Mutating a nanobody against a DUF427 protein

A tyrosine on a strand of the target, flanked by a leucine, a phenylalanine and a histidine, marks the site examined here, and several acidic side chains lie around this patch. The target is a DUF427 domain-containing protein from Devosiaceae, and the binder is a nanobody. Every structure and every verdict on binding comes from computation, not measurement.

Target sequence: MAQQQCLDKDIKIRPAEGRVHVFFDDAEIISSTRALELDEEGCPLRLYIPLEDIRPDLLLDSDTKTTCPYKGEANYFNLRSATATAEDAAWYYPEPCPLVEDIRHHVAFYGDRVRFERSEI

Starting nanobody: QVQLQESGGGLVQAGGSLRLSCKASGIILSSYRNTWYRQAPGKERELVALILSERLIATVDSVKGRFTISRDNVQNTVYLEMNNLKPEDTAVYYCNARGRKSPEAYWGQGTQVTVSS

In silico complex, binder last:
Amino acid sequence: MAQQQCLDKDIKIRPAEGRVHVFFDDAEIISSTRALELDEEGCPLRLYIPLEDIRPDLLLDSDTKTTCPYKGEANYFNLRSATATAEDAAWYYPEPCPLVEDIRHHVAFYGDRVRFERSEI
Amino acid sequence: QVQLQESGGGLVQAGGSLRLSCKASGIILSSYRNTWYRQAPGKERELVALILSERLIATVDSVKGRFTISRDNVQNTVYLEMNNLKPEDTAVYYCNARGRKSPEAYWGQGTQVTVSS
């Protein structure tokens, strides 16, 4: 049985206020009122979007995997729109470490591959 | 020739339950992304539930806690378990299989679910 090593770290997860908009190739691709903010010590703030707010056709499987000792193993997606593709632009944790259980079934995106905006509901 | 065939729909009273099945031939469902959509009369088709991988599964907010998507890889069948049904769940339900690395998609012909008050 494979075991994941999960080290302790100061990580806080909370609902993002308002509506999170995600833009790719100058088009809005995601609009969500249920995003999570993940605030990890020593790291930029990350937004995690619930899977149900993402159209399935935007995400293509990638073979890339990485491992974080605090969050677990991440699987990656290539991001696809009608006109563009960005390799390894998004990731998720299929088996997140207990400290970050709340990001299960959420997808995060790199801020240099997409543009985020916030608005009030 | 790829075929997706939904079954299990019907007429049910509010508060009741149904289990929809989508049996596939010509493809292996576990190699695809599996989705249930529904379409009520006069409305656009909307997402209900999806399996992107065995570890990445979601249902939309309007059915969360009431509907569950699952897959039986031996029977090559995707299910939608629907509990505590409401009149607003009345729709034709479609299963969909979408390529993991391509935009290719297959659709079933749909099964009617009617929820009476």

Residues are numbered sequentially along each chain, not by an antibody scheme. In the starting model, the binder's CDR2 lies across target Leu51, Phe77, Tyr92 and His105. CDR1 reaches the backbone of target Pro56 and Leu59, while CDR3 runs past target Asp57, Asp61 and Asp63. Each step makes one mutation in the current lead, meaning the best design so far, and is judged against it.

1. S102V alters a CDR3 serine that only grazes target Leu60 and Arg80. The variant ranks lower, so the starting design remains the current lead. No reliable pose emerges with valine, and the serine's faint contacts do not explain the loss.

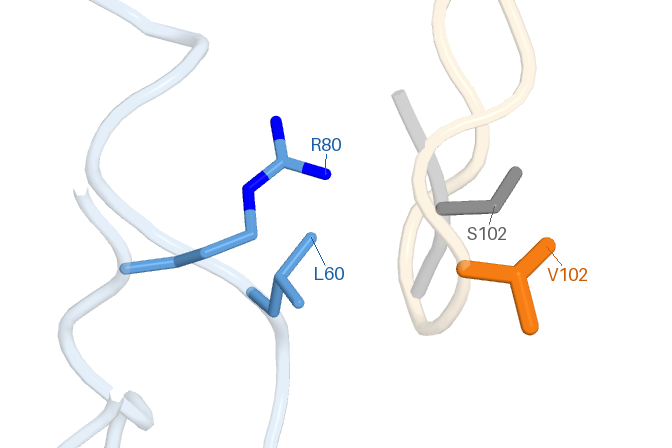
S102V beside target Leu60 and Arg80, with the old side chain in gray, the new one in orange and target residues in blue. The close-ups each come from a single predicted structure, whose polar contacts are dashed; some don't hold up in repeat predictions, and the text doesn't count them.

2. I57V shortens a CDR2 isoleucine whose backbone hydrogen-bonds to target His105. The predicted effect is negative, and isoleucine stays. Valine makes the same bond, so the contacts offer no explanation; the larger side chain may help support the binder's own loop.

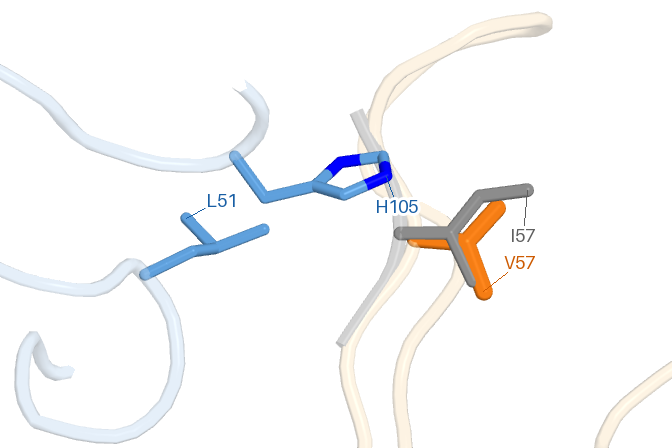
I57V with target Leu51 and His105.

3. R55K replaces a CDR2 arginine that rests against target Pro94 and Glu95 and forms a salt bridge with the glutamate. This variant is predicted to bind better and becomes the current lead. Lysine touches both residues without forming the bridge. That ion pair therefore seems dispensable, although the source of the gain is unclear.

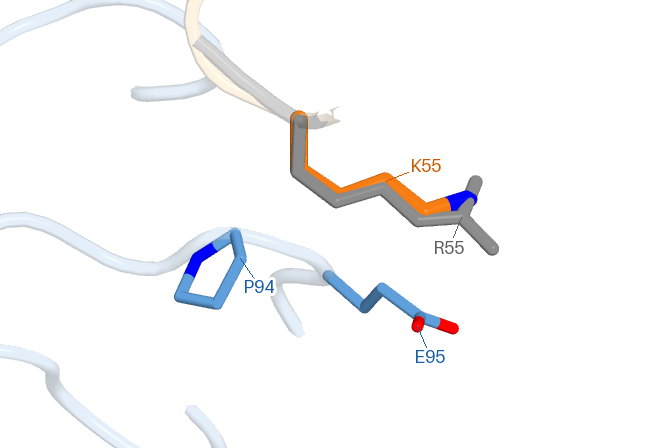
R55K beside target Pro94 and Glu95.

4. S102T adds a methyl group to the binder serine at the fringe of target Leu60 and Arg80. The ranking is essentially unchanged, and the mutation is not kept. Threonine merely brushes Leu60, probably too lightly to matter.

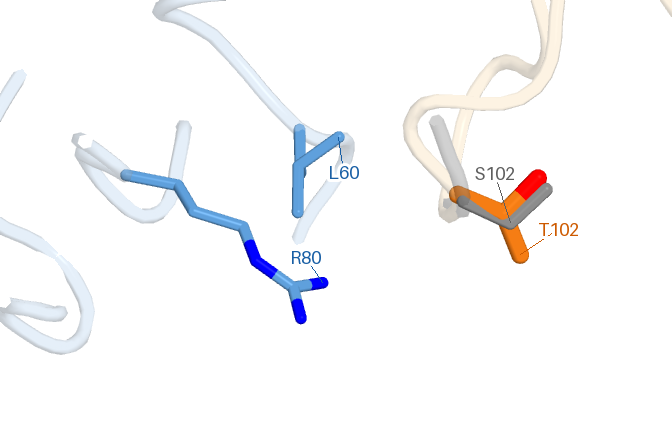
S102T near target Leu60 and Arg80.

5. I57S puts a small polar residue in place of the binder isoleucine that bonds through its backbone to target His105. The result is a poorer predicted binder and is set aside. The bond again survives. Since valine and serine both fall short, isoleucine's bulk may contribute indirectly, perhaps by steadying CDR2.

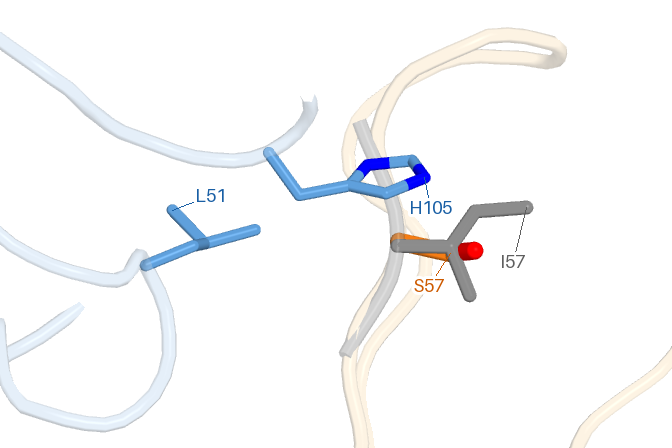
I57S with target Leu51 and His105.

6. L56G removes the CDR2 side chain that nestles among target Leu51, Phe77, Tyr92 and His105. The design ranks far lower, and leucine is retained. The glycine variant cannot be placed on the target with confidence. Glycine presumably leaves this largely hydrophobic pocket empty and may also loosen the loop.

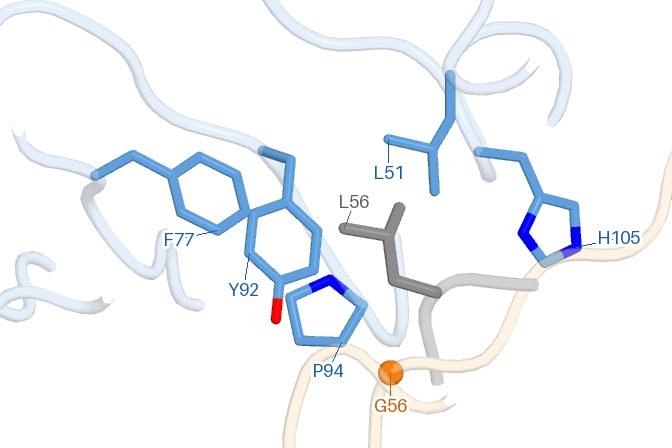
L56G among target Leu51, Phe77, Tyr92, Pro94 and His105.

7. S53W exchanges a CDR2 serine, hydrogen-bonded to target Tyr92, for tryptophan. The predicted effect is strongly negative, and the current lead stands. There is no dependable model of this complex, but the serine hydroxyl is gone, and a large indole ring probably fits poorly in its place.

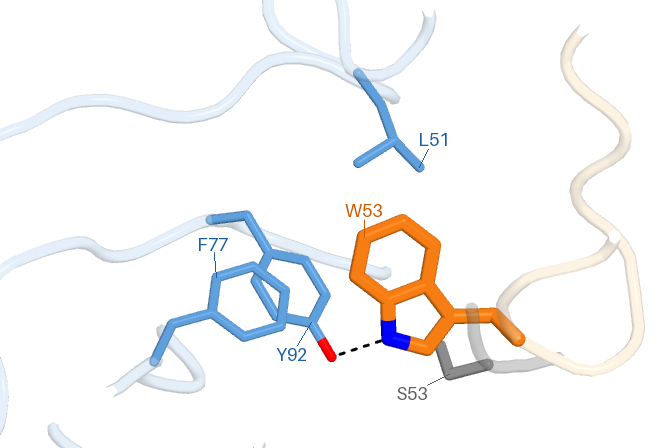
S53W with target Leu51, Phe77 and Tyr92.

8. S102R gives a long, positive side chain to the binder position that skims target Leu60 and Arg80. Predicted binding is about the same, so serine stays. Arginine makes only glancing contact with Leu60. Tolerance of so different a residue suggests that this position lies mostly outside the interface.

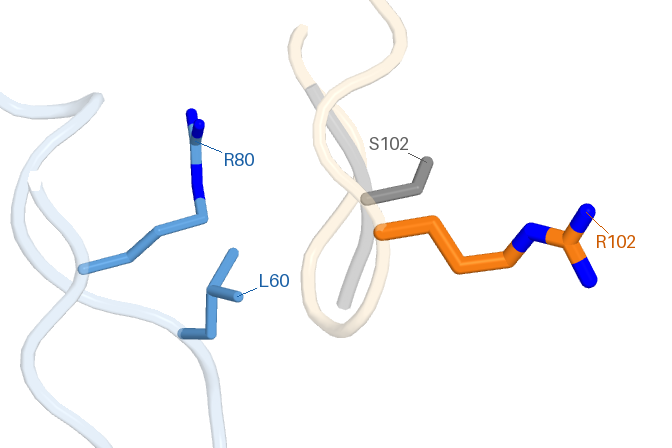
R102 replacing serine in S102R, near target Leu60 and Arg80.

9. L56A trims to a methyl group the binder leucine that contacts target Leu51, Phe77, Tyr92 and His105. The variant is predicted to bind much worse and is dropped. Its pose, like that of the glycine variant, is uncertain. Alanine lacks glycine's unusual flexibility, so lost hydrophobic packing is the likelier common cause.

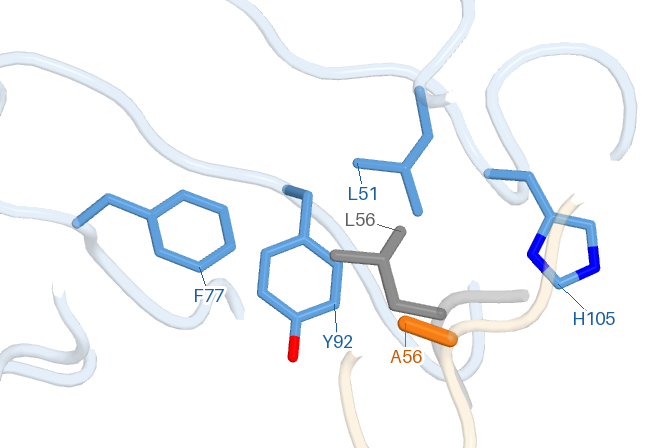
L56A among target Leu51, Phe77, Tyr92 and His105.

10. K101D reverses the charge of a CDR3 lysine that lies against target Asp61 and forms a salt bridge with target Asp63. This is a far poorer predicted binder, and lysine remains. No trustworthy pose results. A carboxylate beside two target aspartates would be expected to turn attraction into repulsion.

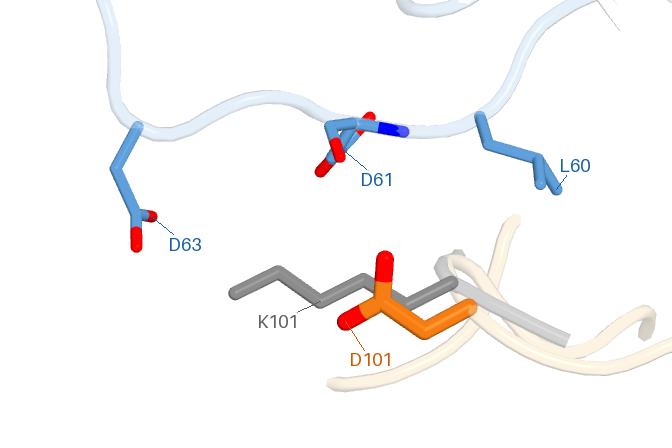
K101D laid onto the earlier design's pose, with target Leu60, Asp61 and Asp63.

11. R98L substitutes leucine for a CDR3 arginine that, in the current lead, leans on target Pro56 and Asp57. The design ranks higher and is carried forward, now bearing both Lys55 and Leu98. Leucine touches the same target residues. The arginine has no salt bridge to lose here, so a compact nonpolar side chain may simply suit the proline ring better.

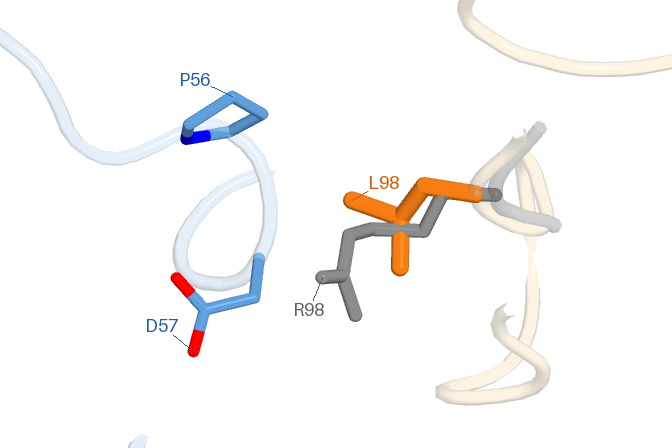
R98L beside target Pro56 and Asp57.

12. L56Y introduces a phenol ring where the binder's leucine meets target Leu51, Phe77, Tyr92 and His105. The predicted effect is large and negative, so the mutation is discarded. Tyrosine loses Phe77, reaches target Pro94 and hydrogen-bonds to the backbone of target His105 and His106. Meanwhile binder Leu50 parts from target Leu51, binder Ser53 from target Tyr92, and binder Lys55 from target Pro94. The new bonds apparently come at the cost of displacing neighboring CDR2 residues.

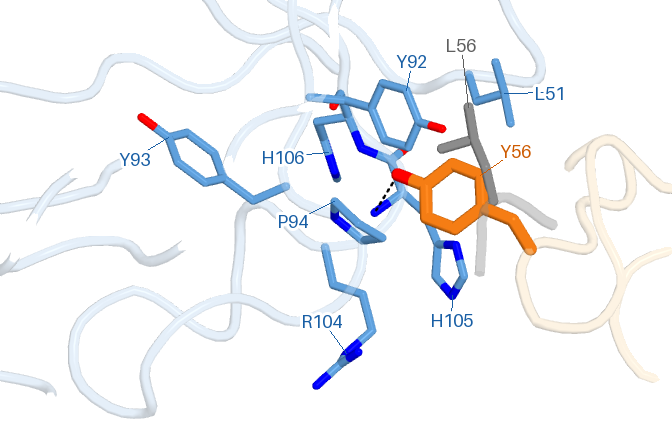
L56Y with target residues including Leu51, Tyr92, Pro94, His105 and His106.

13. L56F places a ring without the hydroxyl at the same binder leucine, amid target Leu51, Phe77, Tyr92 and His105. It ranks lower, though less severely than tyrosine, and is not adopted. Phenylalanine keeps all those partners and adds target His106 and Val107. Broader contact need not mean a better fit, and the pocket seems to prefer leucine's size and branched shape.

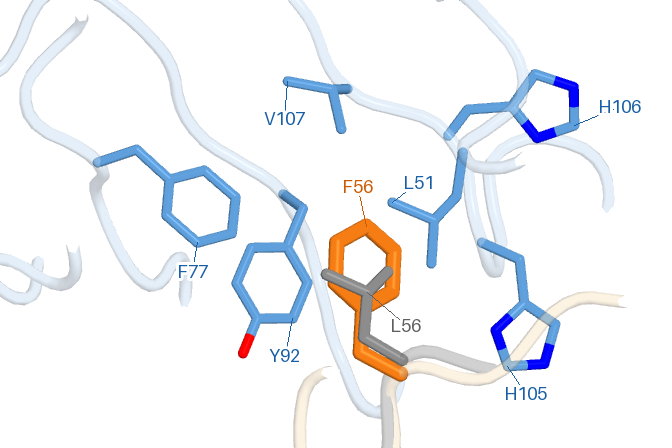
L56F among target Leu51, Phe77, Tyr92, His105, His106 and Val107.

14. L98N swaps the CDR3 leucine on target Pro56 and Asp57 for a polar residue of similar size. The variant is predicted to bind far worse, and Leu98 stays. Asparagine makes no lasting contact with the target, and the binder's framework Asp61 now lies near the like-charged target Glu52. This supports the inference that position 98 contributes through nonpolar packing.

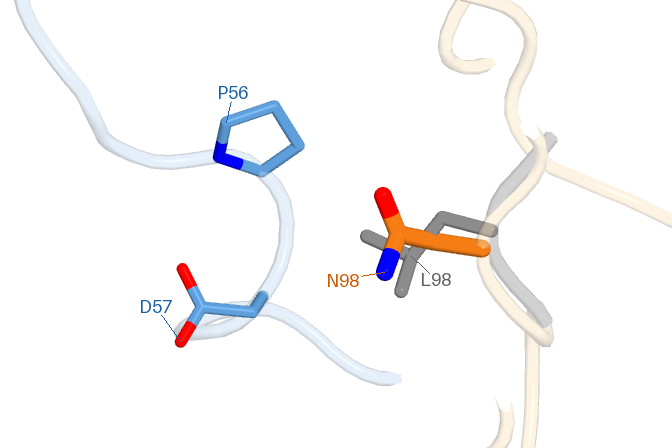
L98N beside target Pro56 and Asp57.

15. A58T enlarges a CDR2 alanine that sits against target Leu51 and Glu52. The design ranks much lower, leaving the current lead in place. Threonine touches only Leu51, and binder Asp61 again approaches target Glu52. Binder Arg33 loses its packing against target Leu59, binder Leu56 leaves target Phe77, and binder Ile57 no longer bonds to target His105. Such scattered losses suggest that the branched side chain shifts the whole binder.

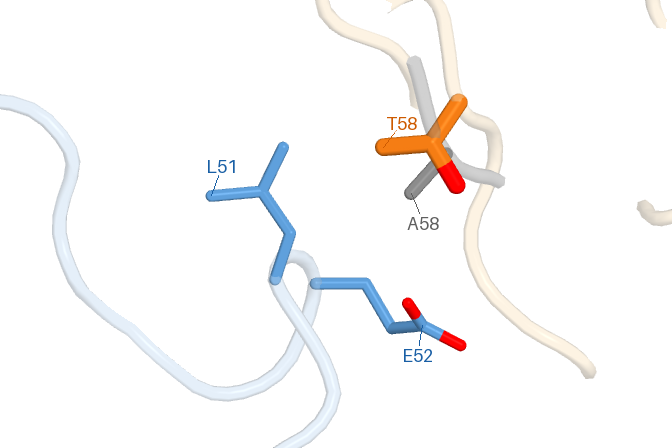
A58T with target Leu51 and Glu52.

16. R33K changes a CDR1 arginine that hydrogen-bonds to the backbone of target Pro56 and Leu59, lies against Leu59 and forms a salt bridge with target Asp61. The predicted effect is positive, and Lys33 joins Lys55 and Leu98 in the current lead. Lysine keeps the backbone bonds, moves its packing to Pro56 and gives up the bridge. Its compact ammonium group may fit the backbone carbonyls better than arginine's broad guanidinium.

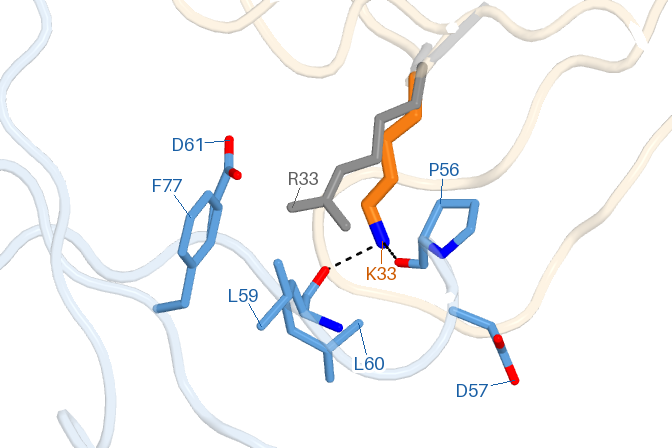
R33K with target Pro56, Asp57, Leu59, Leu60, Asp61 and Phe77.

17. S53I places a branched hydrocarbon at the binder serine that hydrogen-bonds to target Tyr92. A much poorer predicted binder results, and serine is kept. Isoleucine presses against the tyrosine, but its side chain cannot form the bond. Together with the tryptophan result, this points to a need for the hydroxyl, for small size, or for both.

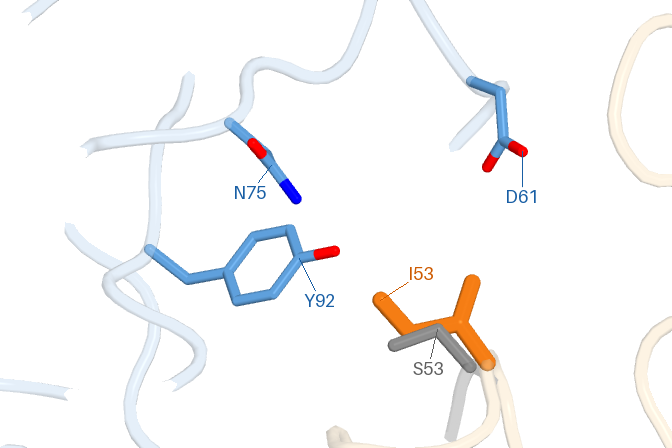
S53I with target Asp61, Asn75 and Tyr92.

18. A58L adds nonpolar bulk to the binder alanine facing target Leu51 and Glu52. The variant ranks far lower and is not kept. Leucine holds both contacts, while binder Val60 and Asp61 now meet target Glu52, the aspartate making a backbone hydrogen bond but also bringing like charges together. Binder Lys33 loses its packing on target Pro56, binder Ser53 its bond to target Tyr92, and binder Leu56 its contact with target Phe77. As with threonine, extra volume appears to lever the interface out of position.

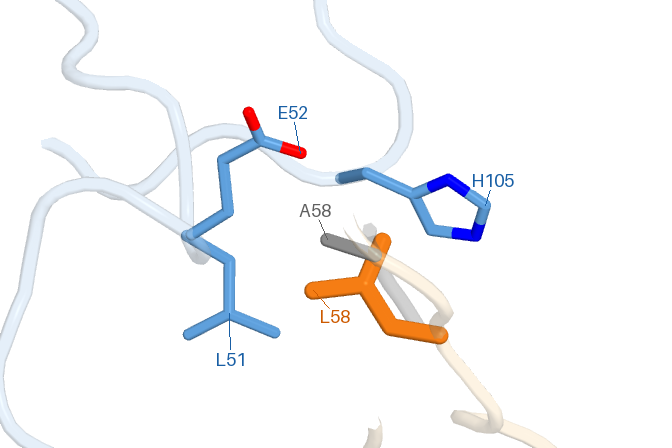
A58L with target Leu51, Glu52 and His105.

The best design overall is R33K/R55K/R98L. It is predicted to bind far better than the starting nanobody, and its interface is modelled with confidence.

Final nanobody: QVQLQESGGGLVQAGGSLRLSCKASGIILSSYKNTWYRQAPGKERELVALILSEKLIATVDSVKGRFTISRDNVQNTVYLEMNNLKPEDTAVYYCNALGRKSPEAYWGQGTQVTVSS

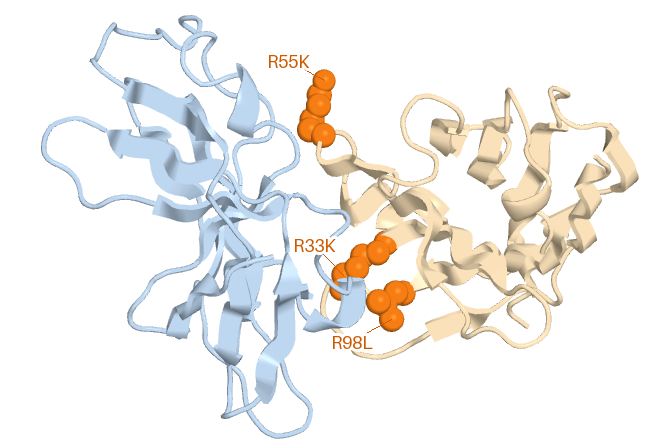
The final complex, with the target in pale blue, the binder in pale orange and the side chains of R33K/R55K/R98L as orange spheres.

Against this target, the predictions favor a closely fitted CDR2. Binder Leu56 fills the pocket formed by target Leu51, Phe77, Tyr92 and His105, with binder Leu50 and Leu52 also covering Leu51. Around them, the binder does best with serine at 53 to bond to target Tyr92, isoleucine at 57, a small alanine at 58, and lysine at 55 beside target Pro94 and Glu95.

Near target Pro56, the predictions favor a nonpolar leucine at binder position 98 and a lysine at 33 that bonds to the target backbone. Positive charge suits the acidic residues: in the final model, binder Lys101 pairs with target Asp63, binder Arg100 with target Asp61, and binder Lys64 with target Glu52, though only Lys101 is tested by mutation. Binder position 102 offers no gain among the residues tried.

The changes to avoid in the binder are tiny or aromatic residues at 56, added bulk at 53 or 58, smaller residues at 57, asparagine at 98, negative charge at 101 and valine at 102. Overall, the predictions favor side chains that preserve the fit of their neighbors over those that merely add contacts.